# Designing a minibinder against an actinomycete transcriptional regulator

A tryptophan in one of the target's helices marks this site, with a loop carrying tyrosine and proline nearby and charged residues around the edges. The target is a transcriptional regulator from Actinomycetes, and the binder is an 88-residue helical miniprotein. All structures and outcomes here are computed predictions, and none comes from an assay.

Target sequence: MNTTDPPCTPENQRMTPAEFRVAREFLGLSGPWLAAHLGVSDRTQRHWEAGRYPIPDGVRLEIERLQADTAQHVTAHIKHMMDTPAPVMLTYATDEQYHAAHPDSPYPASWHRAVAARVSQEMPGLSIAYPRAEEGDQS

Starting binder: SLIEKLKKILERLKELIDSDSTKEDFEKLRKRLDNLMDEVEDDEEIEVASLIFDIIFRGIISKEKAQAYYDEKKEEIEELFEEIEEEQ

In silico complex, binder last:
């Protein structure tokens, strides 16, 4: 058994600033939302994306958890819609609308729209609609 | 001063690692460090704060990982504190 060989430092597993930004954007999460979720200020989050601060490894693990959870939601929607003739997926323009329909969701409406985009890429012919409530955002 | 506040955070972090602390305790300490980041300006301050963040985020996952990283980086953190003090 070797006692000294592997260069297995946790620092080698940090996200790059680009990977962090790309992951956030593909999840449909704003900088401020992600900052709040990670328990840091908007400034700290912006500095991670700019490469001014090293991104902690625990942040990578939480991003990976968010990515995995989101992928499960995408898969679940695809499986549900495969059994539904002429499927329509509801999504939401605002956080208020989204959380009224899904009060236990920790995510913003923009994340749900990103889920919808990914589902529609896998299901040609899927219709995406907002719930009927009011005309646009004039309310 | 900033350096004294950072030292107190590191001391509290060590206490959390060595106790029956919870994930919430580490999250509160993370917030406390983040509140100081407006005062963090030069490269040595950024580096020490980033090392402390790294330990805190590891503690949210596992105290064992936090302890291992703390042990690995303790001397480097102390050297950075000395460098910051010399600039005072």
């Amino acid at each position: 058994m070797n006692t000294t060989d592997p260069p297995c430092t946790p620092e080698n597993q940090r996200m790059t600033p680009a990977e962090f930004r790309v992951a956030r954007e593909f999840l449909g999460l704003s900088g401020p939302w992600l900052a709040a979720h990670l328990g840091v200020s908007d400034r700290t989050q912006r500095h991670w994306e700019a490469g001014r601060y090293p991104i902690p490894d625990g942040v990578r693990l939480e991003i990976e958890r968010l990515q995995a959870d989101t992928a499960q939601h995408v898969t679940a929607h695809i499986k549900h819609m495969m059994d539904t003739p002429a499927p329509v997926m509801l999504t939401y323009a605002t956080d208020e609308q989204y959380h009224a329909a899904h009060p236990d969701s920790p995510y913003p409406a923009s994340w749900h729209r990103a889920v919808a985009a990914r589902v529609s890429q896998e299901m040609p012919g899927l219709s995406i609609a907002y719930p009927r409530a009011e005309e646009g955002d004039q309310s | 001063s900033l350096i004294e506040k950072l030292k107190k955070i590191l001391e509290r972090l060590k206490e959390l690692i060595d106790s029956d602390s919870t994930k919430e305790d580490f999250e509160k300490l993370r917030k406390r460090l983040d509140n100081l980041m407006d005062e963090v300006e030069d490269d040595e301050e950024i580096e020490v704060a980033s090392l402390i963040f790294d330990i805190i985020f590891r503690g949210i996952i596992s105290k064992e990982k936090a302890q291992a990283y703390y042990d690995e980086k303790k001397e480097e953190i102390e050297e950075l504190f000395e460098e910051i003090e010399e600039e005072q």

Each step mutates the reference, meaning the best design so far, and is compared with it. Mutated residues always belong to the binder, and the partners they touch belong to the target.

## Step 1: D34E and F53G

Q: Binder Asp34, in helix 2, hydrogen-bonds to target Ser41 and Thr44 and lies against Val40. Phe53, in helix 3, covers Val40 and Pro56. What do D34E and F53G do?

A: The pair is predicted to be severely damaging, and no reliable complex emerges. Glutamate may overreach the hydrogen-bond partners, while glycine removes a hydrophobic ring and tends to loosen helices.

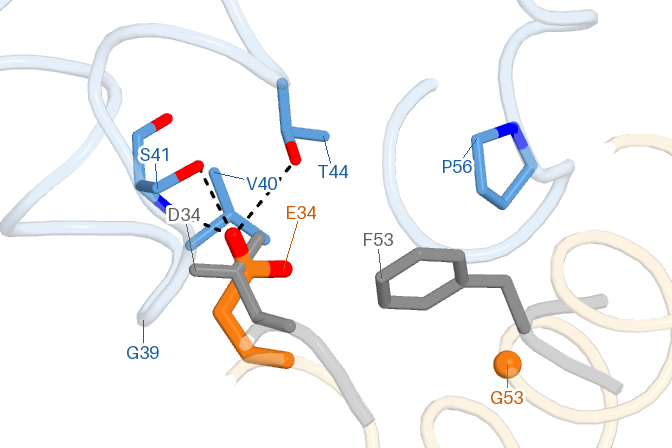
D34E and F53G near target Val40, Ser41, Thr44 and Pro56, with old side chains gray, new ones orange and target residues blue. Dashes in these pictures mark polar contacts in a single prediction; the text counts only contacts that most of the models share.

## Step 2: E72Q

Q: Binder Glu72, in helix 4, only grazes target Thr9. How does E72Q fare?

A: It is predicted to be tolerated, and the reference stays. Gln72 hydrogen-bonds to target Glu11 and rests against it, but this peripheral contact apparently adds little.

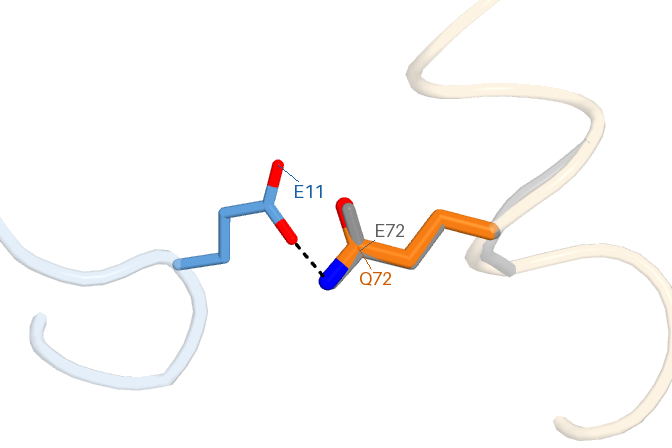
E72Q near target Glu11, with the old binder overlaid on the new pose.

## Step 3: K31Y and E41H

Q: Binder Lys31, in helix 2, brushes target Gly39, and Glu41, in a loop, has no lasting partner. What follows from K31Y and E41H?

A: Together they are predicted to be plainly damaging. Neither new residue holds a contact with the target, so the contacts leave this loss unexplained.

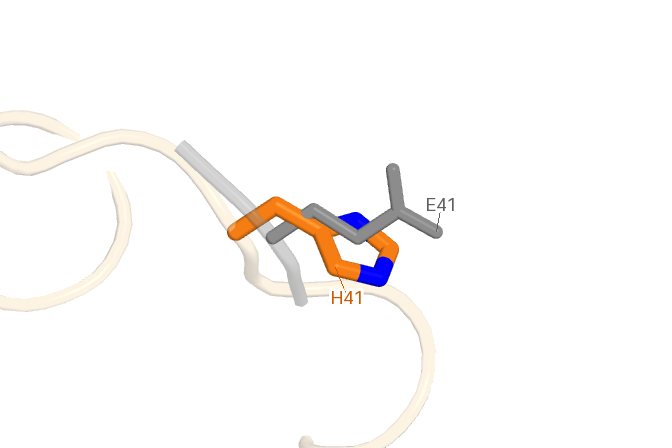
E41H, with no target residue close enough to draw.

## Step 4: K31N, D38E and I46M

Q: Besides Lys31 near target Gly39, binder Asp38 in helix 2 forms a salt bridge with Arg43, and Ile46 in helix 3 rests on Tyr53. What about K31N, D38E and I46M?

A: Severe damage is predicted, with no dependable placement of the binder. Keeping the charge at 38 and a hydrophobic residue at 46 is not enough, though no single mutation can be blamed.

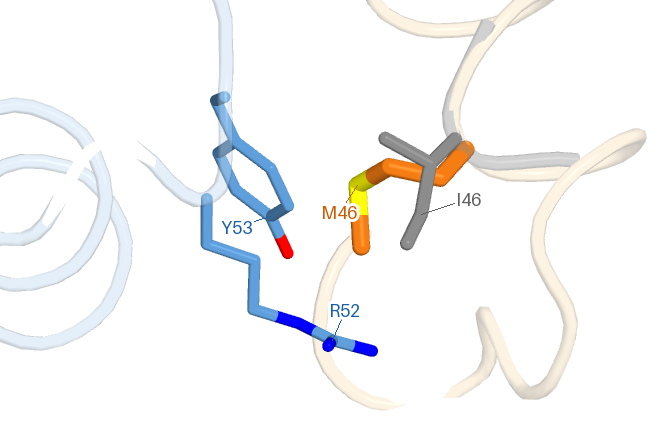
I46M near target Arg52 and Tyr53, overlaid on the earlier design's pose.

## Step 5: E72D

Q: E72D shortens the binder glutamate that skims target Thr9. Does length matter here?

A: The mutation is predicted to be neutral, leaving the reference unchanged. Asp72 just reaches target Cys8. Together with step 2, this suggests that position 72 contributes little.

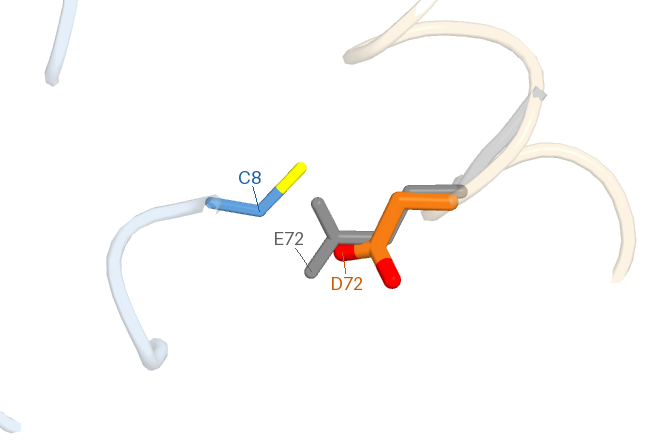
E72D near target Cys8, with the old binder overlaid on the new pose.

## Step 6: D34E and D54N

Q: Binder Asp34 bonds to target Ser41 and Thr44. Asp54, in helix 3, pairs with Arg14, touches Pro56 and hydrogen-bonds to the Asp57 backbone. How do D34E and D54N fare?

A: They are predicted to be very damaging, and the model cannot settle on a complex. D34E recurs from step 1, which casts suspicion on it, although Asn54 also gives up a charge.

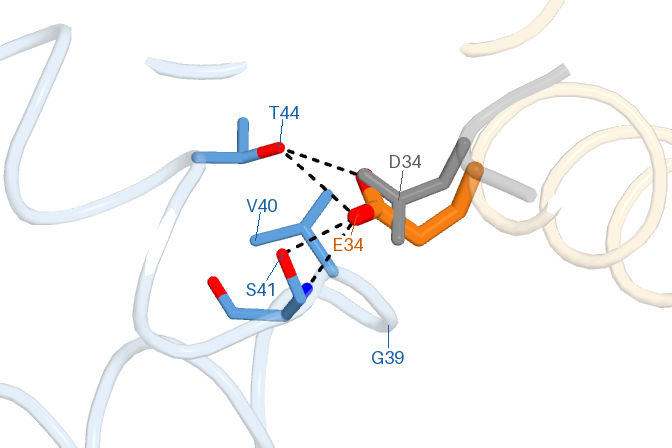
D34E near target Gly39, Val40, Ser41 and Thr44.

## Step 7: F57L and I61R

Q: In helix 3, binder Phe57 sits against target Trp48, Gly58 and Val59, and Ile61 touches Leu61. What do F57L and I61R bring?

A: This combination is predicted to be severely damaging, with no credible pose. Leucine may fill the space beside target Trp48 less well than a flat ring, but this step cannot separate the mutations.

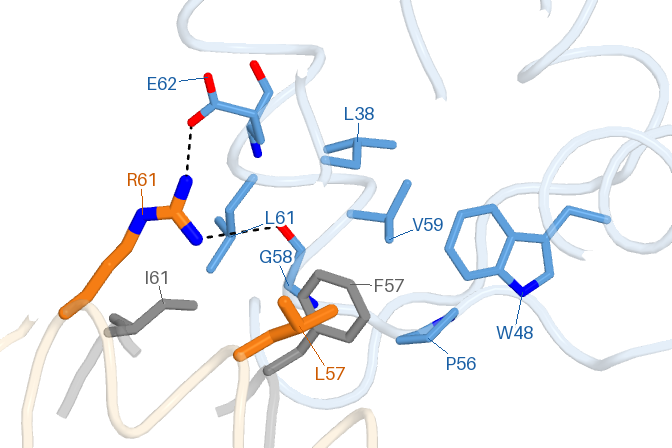
F57L and I61R near target Trp48, Gly58, Val59, Leu61 and Glu62.

## Step 8: M37E, I46Y and D54N

Q: Binder Met37, in helix 2, joins Ile46 against target Tyr53, while Asp54 pairs with Arg14. What happens with M37E, I46Y and D54N?

A: The prediction is heavy damage, and the binder finds no definite position. A charge at 37 and a bulky ring at 46 could both disturb the hydrophobic packing around target Tyr53.

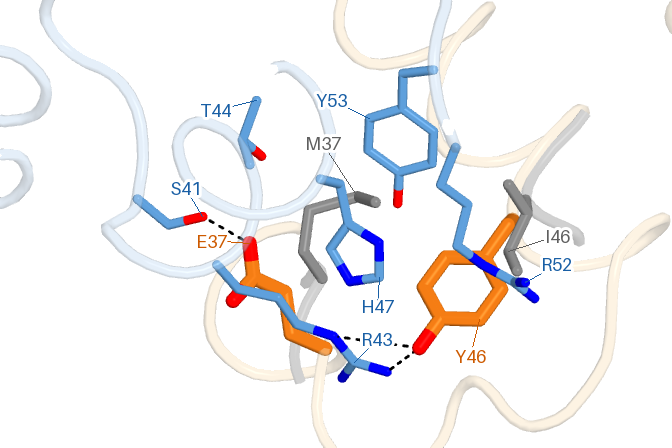
I46Y and M37E near target Arg43, Thr44, His47 and Tyr53.

## Step 9: M37I, S50M and D54K

Q: Binder Met37 touches target Tyr53, Ser50 in helix 3 touches Pro54, and Asp54 pairs with Arg14. What is the effect of M37I, S50M and D54K?

A: These are predicted to be strongly damaging, leaving no trustworthy complex. Lysine could repel target Arg14, methionine could crowd Pro54, and branched isoleucine may fit Tyr53 poorly.

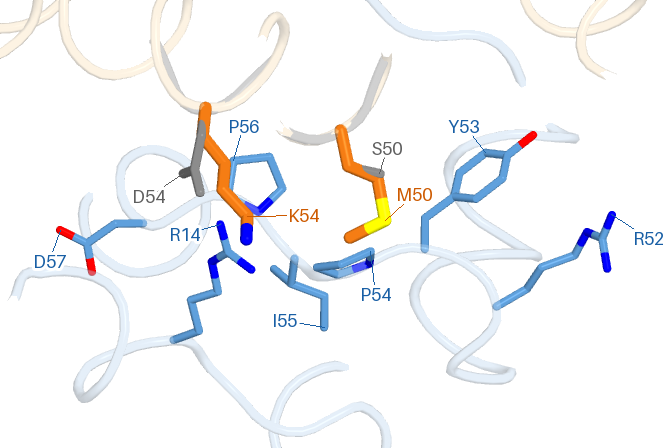
D54K and S50M near target Arg14, Pro54 and Asp57, overlaid on the earlier design's pose.

## Step 10: R30Y and F57M

Q: Binder Arg30, in helix 2, hydrogen-bonds to the target Leu38 backbone and lies on Gly39, while Phe57 meets Trp48. How do R30Y and F57M compare?

A: They are predicted to be severely damaging, and the pose becomes uncertain. Tyrosine may miss arginine's backbone bond, and flexible methionine may be a poor substitute for the ring.

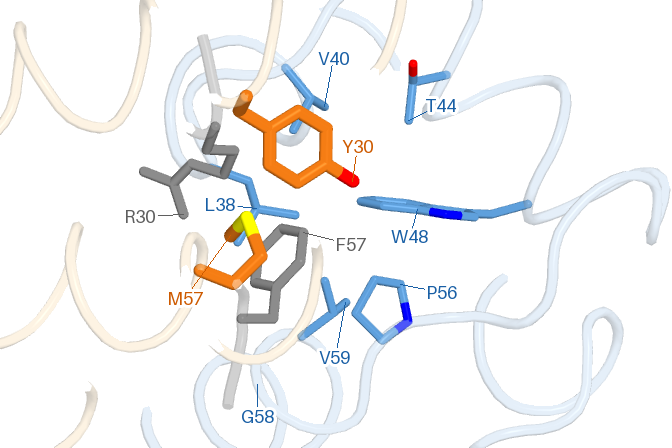
F57M and R30Y near target Leu38, Val40, Trp48 and Val59.

## Step 11: I61R

Q: Binder Ile61 touches target Leu61. What does I61R do alone?

A: It is predicted to be advantageous and becomes the reference. Arg61 forms a salt bridge with target Glu62 and lies along Arg65, where the new ion pair seems to outweigh the like charge. This points to F57L as the likely problem in step 7.

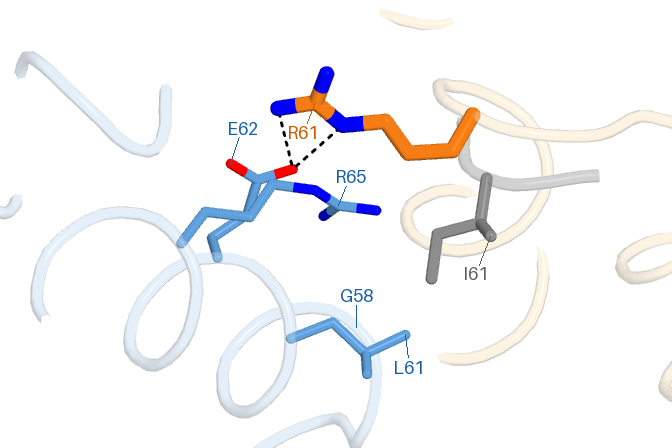
I61R near target Leu61, Glu62 and Arg65.

## Step 12: D34N and F57I

Q: Binder Asp34 bonds to target Ser41 and Thr44, and Phe57 lies against Trp48, Gly58 and Val59. What comes of D34N and F57I?

A: Serious damage is predicted, without a reliable pose. Asparagine accepts hydrogen bonds less strongly than aspartate, and isoleucine lacks the ring's broad face. Either could be responsible.

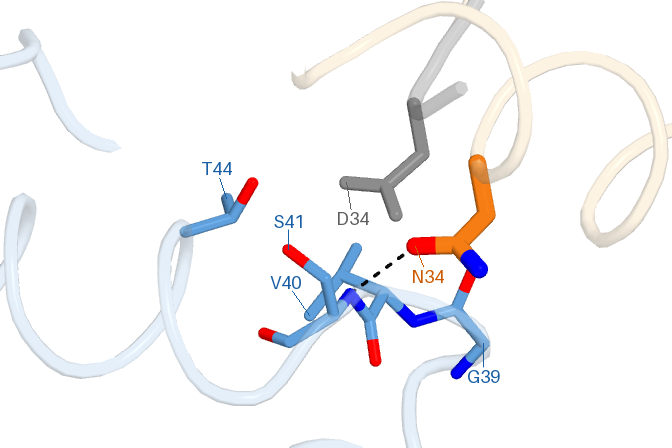
D34N near target Gly39, Val40, Ser41 and Thr44.

## Step 13: R30K, R58F and R61K

Q: Binder Arg30 contacts target Leu38 and Gly39. In helix 3, Arg58 pairs with Asp57 and Arg61 with Glu62. What do R30K, R58F and R61K achieve?

A: The set is predicted to be plainly damaging. Lys30 keeps the backbone bond and Lys61 the salt bridge, but they stop packing against target Leu38 and Arg65, respectively. Phe58 trades its ion pair for contact with target Leu61, and binder Asp34 loses its packing against Ser41. These small losses may add up.

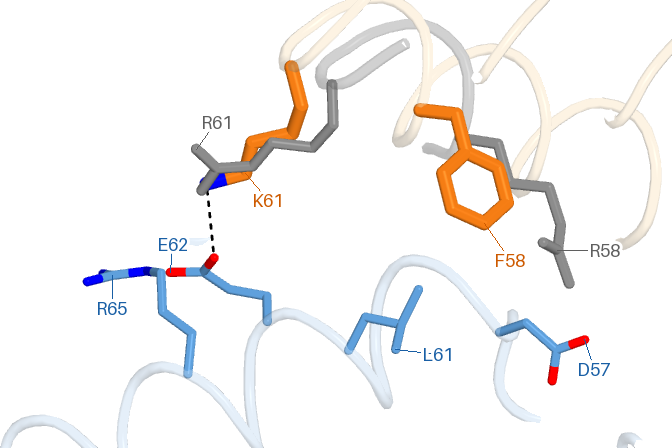
R61K and R58F near target Asp57, Leu61, Glu62 and Arg65.

## Step 14: I46M and F53W

Q: Binder Ile46 rests on target Tyr53, and binder Phe53 on Val40 and Pro56. How do the larger residues of I46M and F53W fare?

A: They are predicted to be severely damaging. Met46 additionally reaches target Pro54, and Trp53 reaches Gly58 and Val59, but the pose shifts and binder Phe57 loses Trp48 and Val59. The tryptophan probably crowds out its neighbor, so added contacts need not mean a better fit.

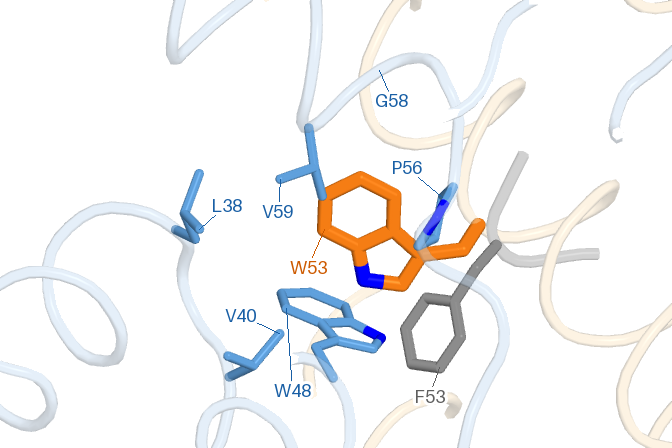
F53W near target Val40, Trp48, Pro56, Gly58 and Val59.

## Step 15: M37W and I46Y

Q: Binder Met37 and Ile46 both touch target Tyr53, and Met37 also has a backbone hydrogen bond with Arg43. What about M37W and I46Y?

A: A very damaging result is predicted, with no convincing complex. The space around target Tyr53 may be too tight for these rings.

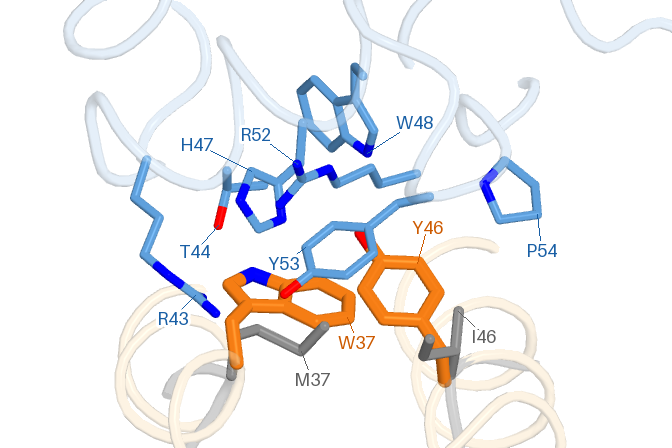
I46Y and M37W near target Arg43, Trp48 and Tyr53, overlaid on the earlier design's pose.

## Step 16: D38P, S50T and E87M

Q: Binder Asp38 pairs with target Arg43, Ser50 now just brushes Arg14 and Pro54, and Glu87 in helix 4 has no stable partner. What do D38P, S50T and E87M do?

A: Together they are predicted to be advantageous, and all carry forward. Pro38 rests against target Arg43 without the salt bridge, Thr50 meets Pro54 and Pro56, and Met87 makes no lasting contact. Binder Asp34 loses its packing against Ser41. Threonine's extra methyl may suit the prolines, but its contribution is not isolated.

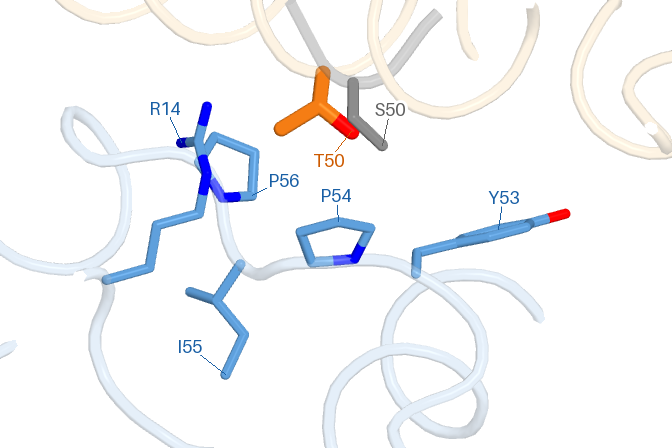
S50T near target Arg14, Pro54 and Pro56.

## Step 17: D54S and R58I

Q: Binder Asp54 pairs with target Arg14, touches Pro56 and Asp57, and bonds to the Asp57 and Gly58 backbone. Arg58 pairs with Asp57. What follows from D54S and R58I?

A: The pair is predicted to be advantageous and gives the new reference. Both salt bridges go, but Ser54 keeps the backbone bond to target Asp57, and Ile58 touches Glu11. Binder Phe57 gains target Pro56, while Lys65 and Tyr69 in helix 4 gain Glu11 and Asn12, respectively. Smaller side chains may let the surfaces settle closer.

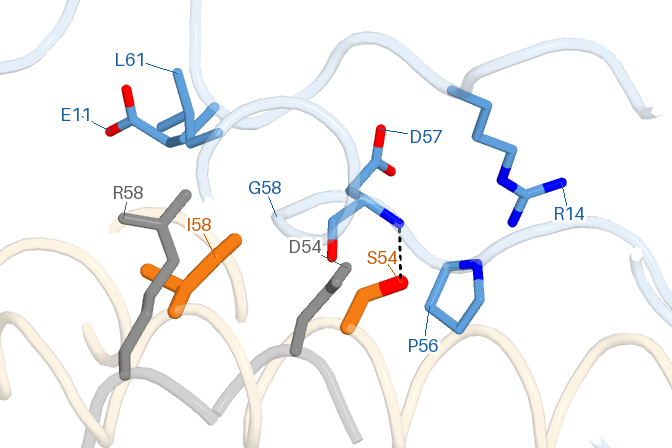
D54S and R58I near target Glu11, Arg14, Pro56 and Asp57.

## Step 18: F53S and S54N

Q: Binder Phe53 covers target Val40 and Pro56, and Ser54 bonds to the Asp57 backbone. How do F53S and S54N fare?

A: They are predicted to be severely damaging, and no reliable pose remains. As in step 1, losing the ring probably leaves a hydrophobic gap, though asparagine at 54 has also appeared only in damaging combinations.

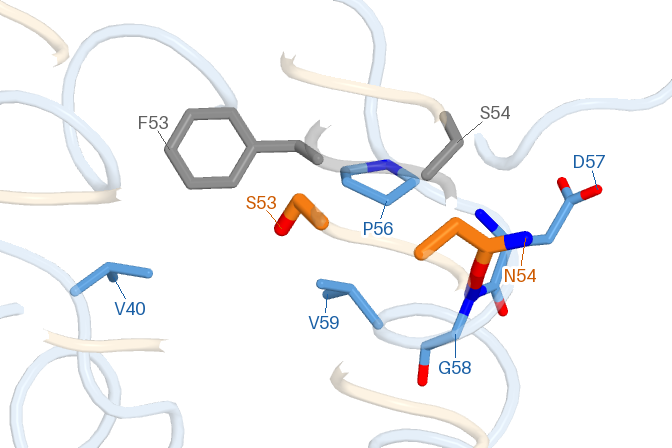
S54N and F53S near target Val40, Pro56 and Asp57.

## Step 19: I58F

Q: Binder Ile58 touches target Glu11. What does I58F change?

A: It is predicted to be tolerated, without displacing the reference. Phe58 lies against target Asp57, Gly58 and Leu61 instead, while binder Lys65 loses Glu11. The gains and losses seem to cancel.

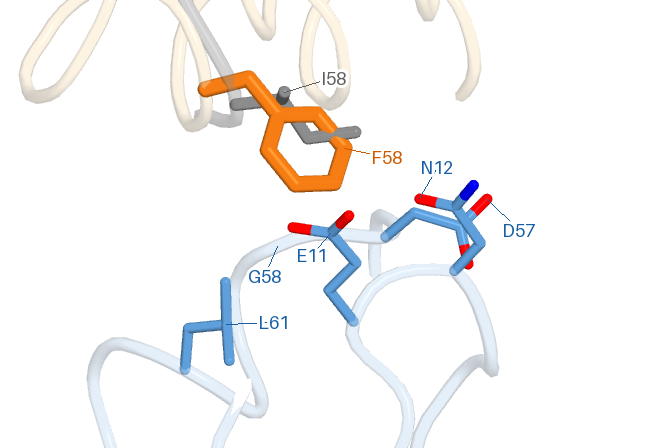
I58F near target Glu11, Asp57, Gly58 and Leu61.

## The resulting design

The best design comes from step 17 and carries D38P, S50T, D54S, R58I, I61R and E87M. It is predicted to be far better than the start, with a confidently modelled interface.

Final binder: SLIEKLKKILERLKELIDSDSTKEDFEKLRKRLDNLMPEVEDDEEIEVATLIFSIIFIGIRSKEKAQAYYDEKKEEIEELFEEIEEMQ

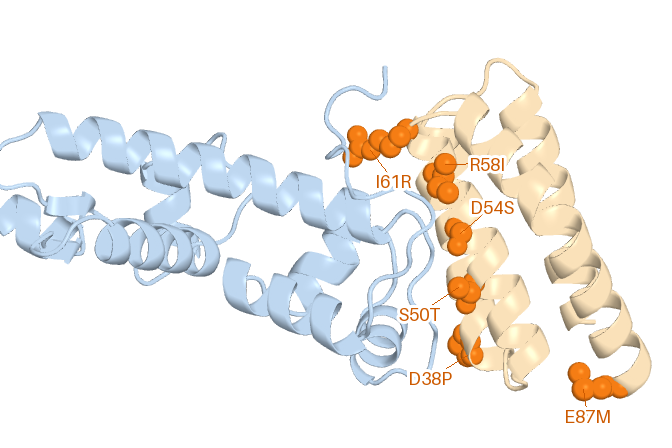
The final complex, with the target pale blue, the binder pale orange and side chains that differ from the start as orange spheres.

## What this target wants from a binder

The predictions favor a hydrophobic center of closely matched size. Binder Phe53 covers target Val40 and Pro56, and Phe57 meets Leu38, Trp48, Pro56, Gly58 and Val59. Binder Met37 and Ile46 flank target Tyr53, while Thr50 fits against Pro54 and Pro56.

Around that center, they favor binder Asp34 for hydrogen bonds to target Ser41 and Thr44, Arg30 for the Leu38 backbone, and a small Ser54 for the Asp57 backbone. Binder Arg61, facing target Glu62, is the only gain shown by a lone mutation. Binder Glu47 pairs with target Arg14, and Lys65 and Tyr69 extend the interface to Glu11, Asn12 and Asp57. The original salt bridges at binder positions 38, 54 and 58 appear dispensable: 38 accepts proline, and 58 takes isoleucine or phenylalanine. Position 72 seems to matter little.

The predictions argue against replacing binder Asp34, Phe53 or Phe57, even with similar residues, and against adding bulk or charge around target Tyr53. These cautions rest on combined mutations, so the cost of each alone remains uncertain.